Engineer: The target is a DUF2510 domain-containing protein from Actinomycetes.

Target sequence: MLAVLLLAVGGGALTWKLNHDAQVAAQVAAAEEAAQREAERLAAEKAAQQQRDNAERASRARSVSEIESSVEQMASKHIDNGMFDGPVIEVTCSPVNGGSTDNLTETTTVFECFVATEDNGDGTMSGYKYHATMNWTTGSFTYGFGAP

Starting minibinder: MEIDYFKYEGDQITFSVYDDDDDDDDLLDKEITYTIDTKYLQFPFFHRFKGPDGNKYTIELYKDDDGEPRARFV

Structure prediction before any mutation:
């Protein structure tokens, strides 16, 4: 009688301990899985933000081309009016004063635009300076003759 | 398309652009207000923007014979 009761109590305590350890292991595994899911969510958010930023940089590059086209049209009218001799060979606008089209925290970028009108034949070109200022918040810009 | 509420105060030009649509069937008058910082600009200069109709426009900012700032579509 006493030996049977001791075995029953000992077997019950061992069973209870094994179940408890299994529950703790399951809780640890669930916590690890939850932590991994949170890490994956944060990585997905970062990747989505990087995609949005890269799309904005590409959009800004297209806006620079629009500025160059507008400056070219203005320069062509200046040539037609006899202000200087043409033709317009190319227009290149570049940020000045430490500006960048890749720095998305800038709300305004100032450009120096070079309107090339003469190929000197030695790898250099001669031409005229124009200025442009882009407002990235509104998508509008100013431009005119003369350096910024 | 018309320029309205043209104001030049300090270093800023403020103006509005709206579609002066005489068609009474279109009751939606979109008006957009623009501000230009002129602190480092010399007249004349151009301003290119998207109008309330979604099209892009260019205005020339110039000074008239009396030296007053004005704008016109180009």
């Amino acid at each position: 009688m006493l030996a049977v009761l001791l075995l029953a109590v000992g077997g019950g305590a061992l069973t209870w301990k094994l179940n408890h350890d299994a529950q703790v292991a399951a809780q640890v595994a669930a916590a690890e899985e939850a932590a991994q899911r949170e890490a994956e969510r944060l990585a997905a958010e970062k990747a989505a933000q990087q995609q949005r930023d890269n799309a904005e940089r590409a959009s800004r590059a297209r806006s620079v081309s629009e500025i160059e086209s507008s400056v070219e049209q203005m320069a062509s009218k200046h040539i037609d009016n006899g202000m200087f001799d043409g033709p317009v060979i190319e227009v290149t606008c570049s940020p000045v004063n430490g500006g960048s089209t890749d720095n998305l925290t800038e709300t305004t970028t100032v450009f120096e635009c070079f309107v090339a009108t003469e190929d000197n034949g030695d790898g250099t070109m001669s031409g005229y300076k124009y200025h442009a200022t882009m407002n990235w918040t509104t998508g509008s810009f100013t431009y005119g003759f003369g350096a910024p | 398309m018309e320029i309205d509420y043209f104001k030049y105060e300090g270093d800023q030009i403020t103006f509005s652009v709206y579609d002066d649509d005489d068609d009474d069937d279109d009751l939606l008058d979109k008006e957009i207000t623009y501000t230009i910082d002129t602190k480092y600009l010399q007249f004349p200069f151009f301003h290119r923007f998207k109008g309330p109709d979604g099209n892009k426009y260019t205005i020339e900012l110039y000074k008239d014979d009396d030296g007053e700032p004005r704008a016109r579509f180009v």

Analyst: All structures and effects here are computed, and none has been confirmed by experiment.

Engineer: What does the binder mutation F46H do?

Analyst: It is predicted to strengthen binding greatly and becomes the parent sequence. Like phenylalanine, histidine on this strand rests against the target's M74 and Y143 and pairs backbone to backbone with Y143. It also adds a hydrogen bond to Y143, so the gain probably comes from a ring that can both pack and bond.

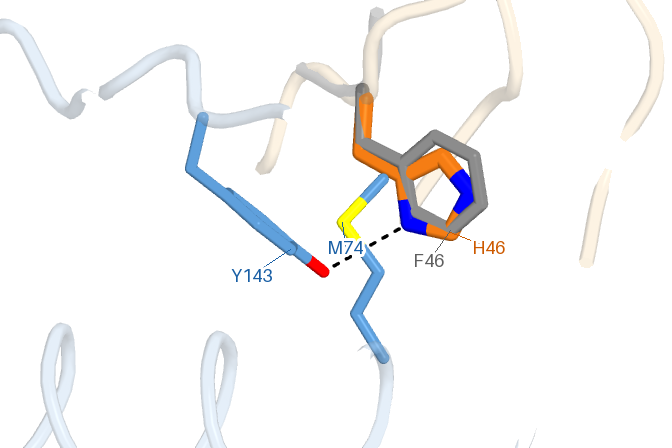
F46H beside the target's M74 and Y143, with the old side chain gray, the new one orange and target residues blue. These views use one predicted model apiece and draw its polar contacts as dashes; the description keeps to bonds found in a majority of the models.

Engineer: And L41M with T58Q?

Analyst: The pair underperforms in silico and is dropped. The binder's loop residue 41 now reaches the target's H131 as well as T142, and Q58 hydrogen-bonds to the target's Y143, which threonine only grazes. But the binder's K56 stops packing against the target's E66. Extra contacts don't guarantee a gain, and neither mutation can be blamed individually.

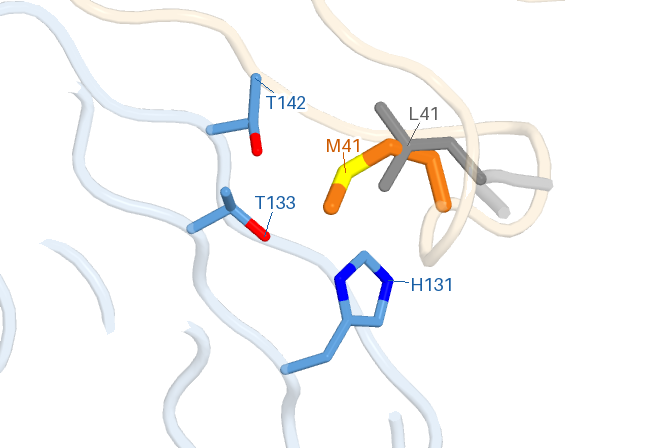
L41M with the target's H131, T133 and T142.

Engineer: What about E31I?

Analyst: It is predicted to bind worse, so E31 stays. Neither side chain at this strand position steadily touches the target, leaving the loss unexplained by contacts.

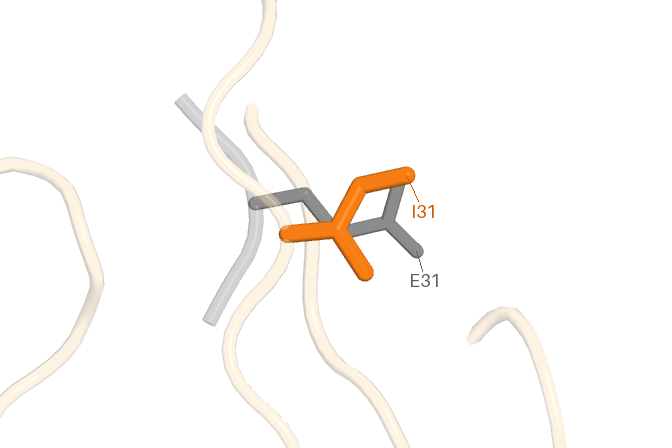
E31I, with no target residue close enough to draw.

Engineer: How does R48Y fare?

Analyst: The prediction is weaker binding, so the parent sequence stands. On the strand carrying H46, the binder's R48 forms a salt bridge with the target's E66, while packing and backbone-bonding with the target's F141. Tyrosine keeps the F141 contacts, and packs and hydrogen-bonds with E66, but the binder's K56 loses its packing there. A neutral ring seems a poor substitute for a positive charge facing glutamate.

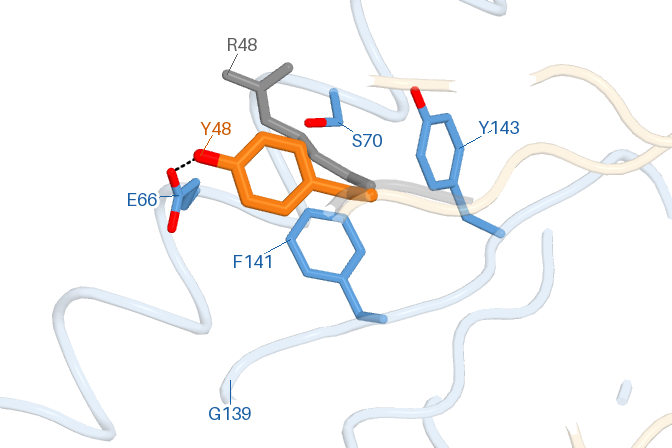
R48Y with nearby target residues including E66, F141 and Y143.

Engineer: Suppose H46Y and R48F go in together?

Analyst: That design underperforms in silico and is discarded. Both positions keep their packing and backbone bonds, but lose the extra hydrogen bond to the target's Y143 and the salt bridge to its E66. The binder's I36 also replaces L41 against the target's T142. Either lost polar contact could account for the decline.

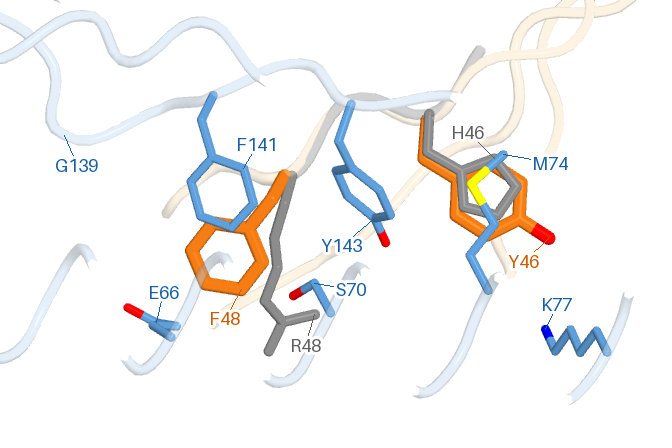
R48F and H46Y with target residues including E66, M74, F141 and Y143.

Engineer: And R48G?

Analyst: It is predicted to weaken binding sharply, and R48 is retained. The complex can't be modelled reliably, so the new contacts are unknown. Glycine has no side chain to reach the target's E66 or F141, and its flexibility may also loosen the strand.

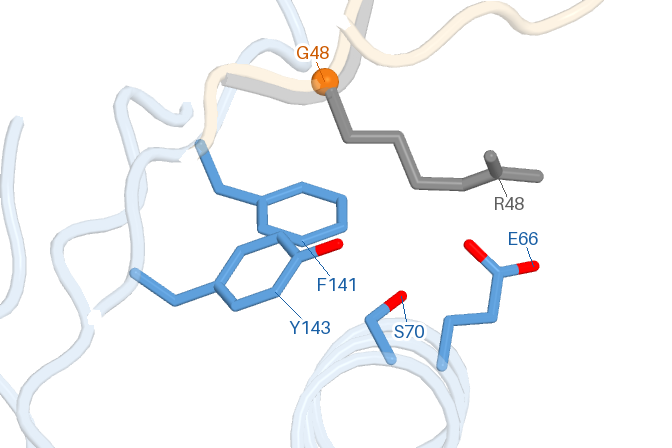
R48G with target residues including E66 and F141.

Engineer: What happens with H47F?

Analyst: It outperforms in silico, giving a new parent sequence. Between the binder's H46 and R48, histidine lies against the target's T142, whereas phenylalanine lies against S140. The binder's T58 also gains packing on the target's Y143. A larger, nonpolar ring may sit better across this target strand.

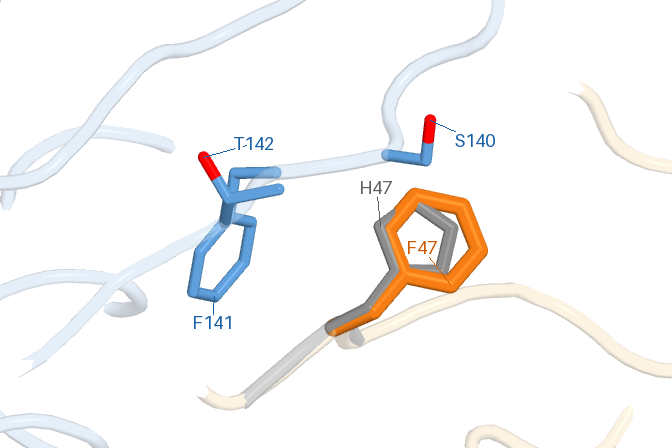
H47F with the target's S140, F141 and T142.

Engineer: One position past R48, what does F49H do?

Analyst: It is predicted to bind much worse and isn't kept. Either ring only brushes the target's S140, yet the binder's L41 and T58 lose their packing on the target's T142 and Y143, respectively. That suggests an indirect effect, perhaps through the binder's own packing.

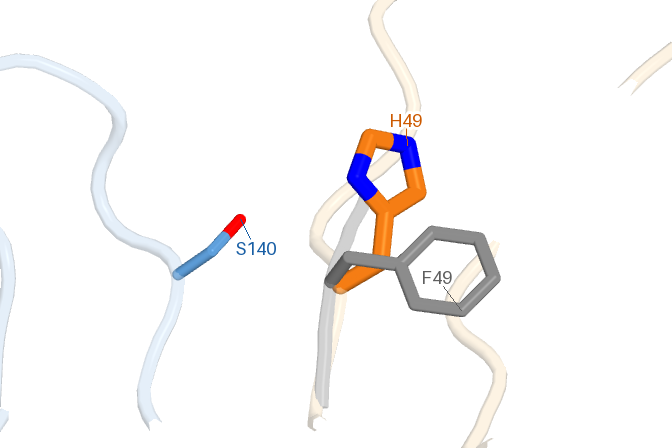
F49H beside the target's S140.

Engineer: How about Q42G with F47H?

Analyst: Together they are predicted to weaken binding, so both are dropped. The binder's loop position 42 has no steady target contact either way. Restoring H47 shifts its packing from the target's S140 back to T142, and the binder's T58 loses its packing on Y143. The reversal may contribute, but so may the flexible glycine.

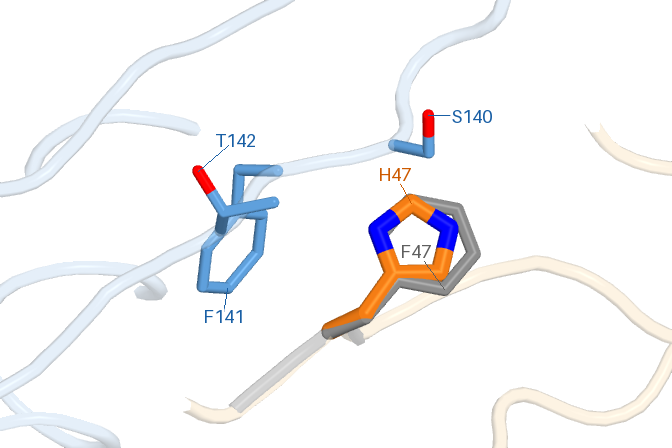
F47H with the target's S140, F141 and T142.

Engineer: What does N55E give?

Analyst: Predicted binding is about the same, and the parent sequence stands. This strand position makes no consistent target contact, with or without the negative charge.

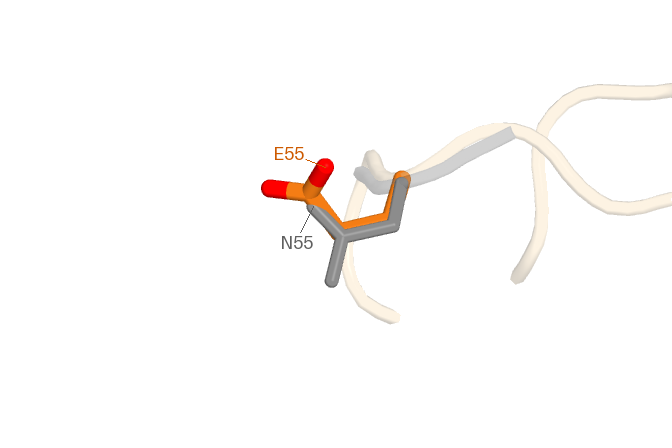
N55E, with no target residue within drawing range.

Engineer: And K30N with F47H?

Analyst: The pair performs about as well as the parent sequence in silico and isn't adopted. The binder's loop position 30 has no steady target contact, while H47 again moves to the target's T142 and the binder's T58 loses its packing. The contacts don't show why this costs nothing here, so phenylalanine's advantage may depend on context.

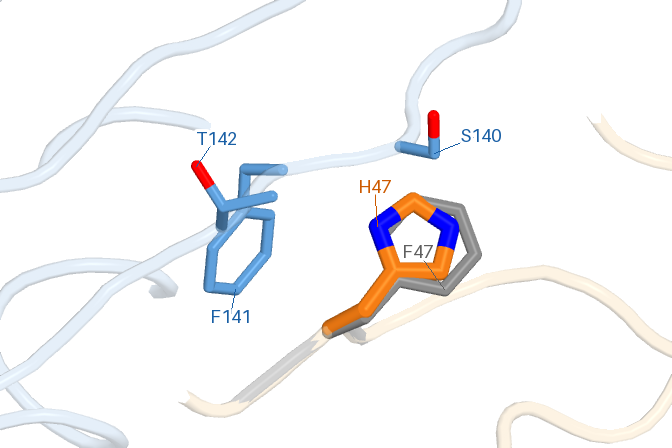
F47H near the target's S140, F141 and T142.

Engineer: What about L27D with F49H?

Analyst: This combination underperforms badly in silico and is set aside. The binder's loop position 27 makes no stable target contact, and H49 still just skims the target's S140. The binder's F47 gains packing on the target's T142, while T58 loses it on Y143. The outcome resembles that of F49H alone.

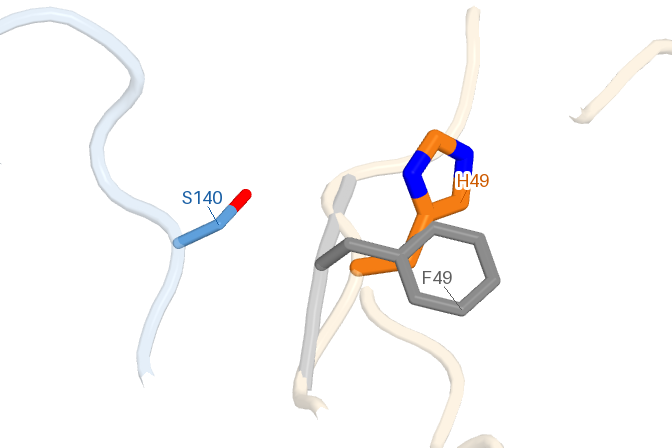
F49H next to the target's S140.

Engineer: How does Y18K do?

Analyst: It is predicted to bind worse, so Y18 remains. Neither residue holds a target contact. Tyrosine suits strands and may support the binder's fold, though that is only an inference.

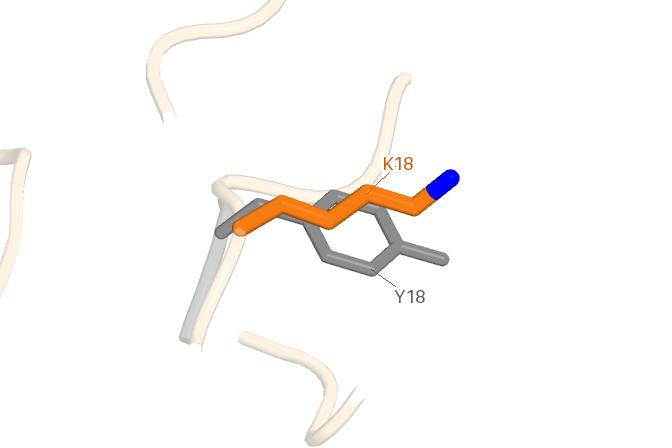
Y18K, with no target residue near enough to show.

Engineer: And I59V?

Analyst: Predicted binding hardly changes, and I59 stays. Removing one carbon from this strand residue, which has no steady target contact, seems tolerated even though the binder's neighboring T58 stops packing on the target's Y143.

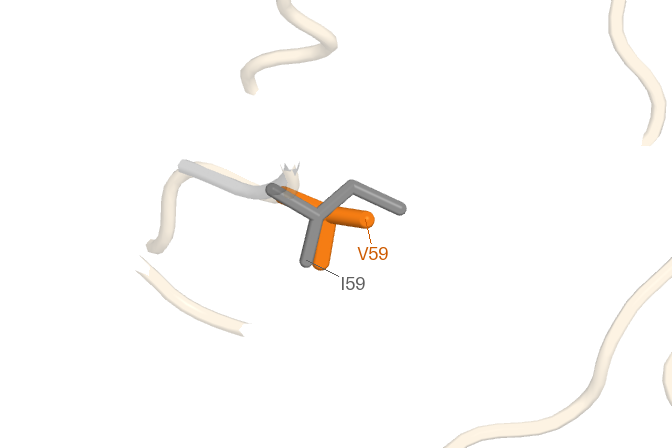
I59V, with no target residue close enough to appear.

Engineer: What if Y18K comes with Y40T?

Analyst: Binding is predicted to weaken, and neither is kept. Neither strand position 18 nor loop position 40 steadily contacts the target, although the binder's F47 gains packing on the target's T142. Y18K already underperforms alone, so Y40T's role is unclear.

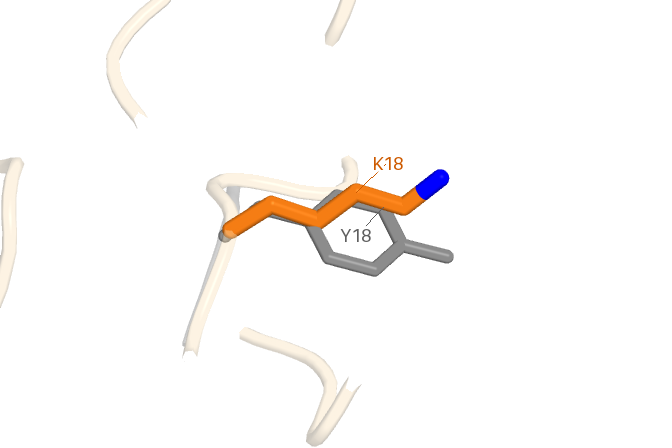
Y18K, with no target residue in drawing range.

Engineer: What does F45Y with R48Q do?

Analyst: It is predicted to bind far worse and is discarded. No trustworthy arrangement of the complex emerges. In the parent sequence, F45 packs against the target's T142 and R48 pairs with its E66. Losing that charge fits the other substitutions at 48, but tyrosine's added hydroxyl could also matter.

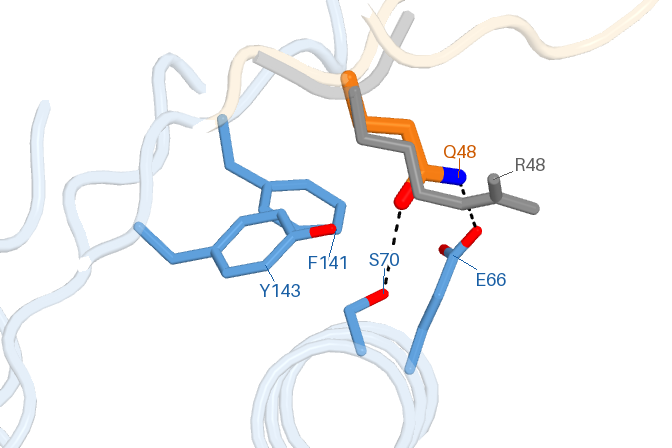
R48Q with target residues including E66 and F141.

Engineer: And F49H with L61F?

Analyst: The pair outperforms in silico and becomes the parent sequence. H49 still only brushes the target's S140, and strand position 61 has no steady target contact. Elsewhere, the binder's I36, Y40 and L41 gain packing on the target's T142, V110 and H131, respectively, while T58 loses it on Y143.

Since F49H alone underperforms badly, L61F makes the difference in this background. Its larger ring might fill space left inside the binder and reposition the loop. No round tests L61F without H49.

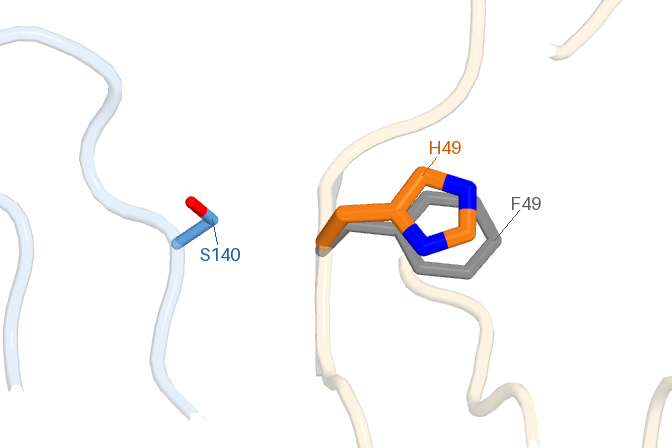
F49H alongside the target's S140.

Engineer: What about I32A?

Analyst: It underperforms in silico, so I32 stays. Neither residue at this strand position steadily meets the target. Shrinking a hydrophobic side chain may cost the binder internal packing.

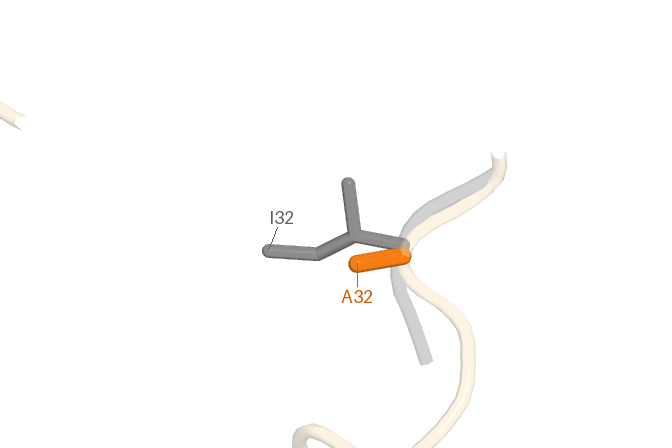
I32A, with no target residue close enough to draw.

Engineer: Which design is best overall?

Analyst: The one carrying F46H, H47F, F49H and L61F. It is predicted to bind far better than the starting design, with a confidently modelled interface.

Final sequence: MEIDYFKYEGDQITFSVYDDDDDDDDLLDKEITYTIDTKYLQFPFHFRHKGPDGNKYTIEFYKDDDGEPRARFV

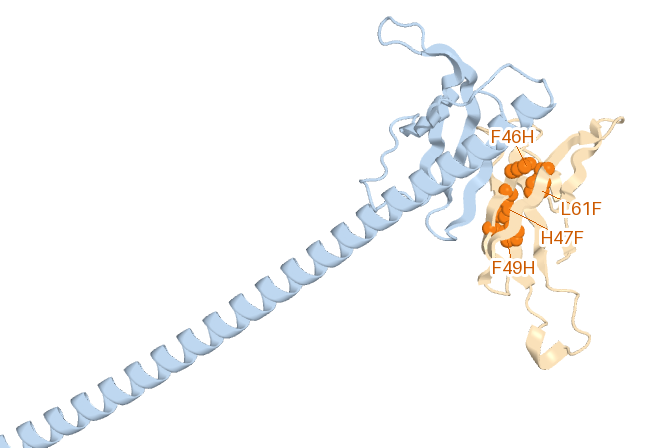
The final complex, with the target pale blue, the binder pale orange and side chains that differ from the start as orange spheres.

Engineer: So what does this target want from a binder?

Analyst: The predictions favor a strand whose positions 46 and 48 form backbone hydrogen bonds with the target's Y143 and F141. At 46, they favor histidine, which packs on the target's M74 and Y143 and adds a hydrogen bond to Y143. At 48, they favor arginine, which joins the binder's K56 in salt-bridging the target's E66.

Hydrophobic side chains supply the surrounding packing. The binder's I36, L41, F45 and F47 cover the target's T142, with F47 also reaching S140, L41 reaching H131 and Y40 meeting V110. In the final model, the binder's Q42 also hydrogen-bonds with the target's H131 and A147 and rests against G146.

The predictions argue against neutral replacements for R48, and against H49 without F61. They also favor keeping the binder's Y18, E31 and I32, where the tested substitutions underperform even though none of these residues steadily touches the target.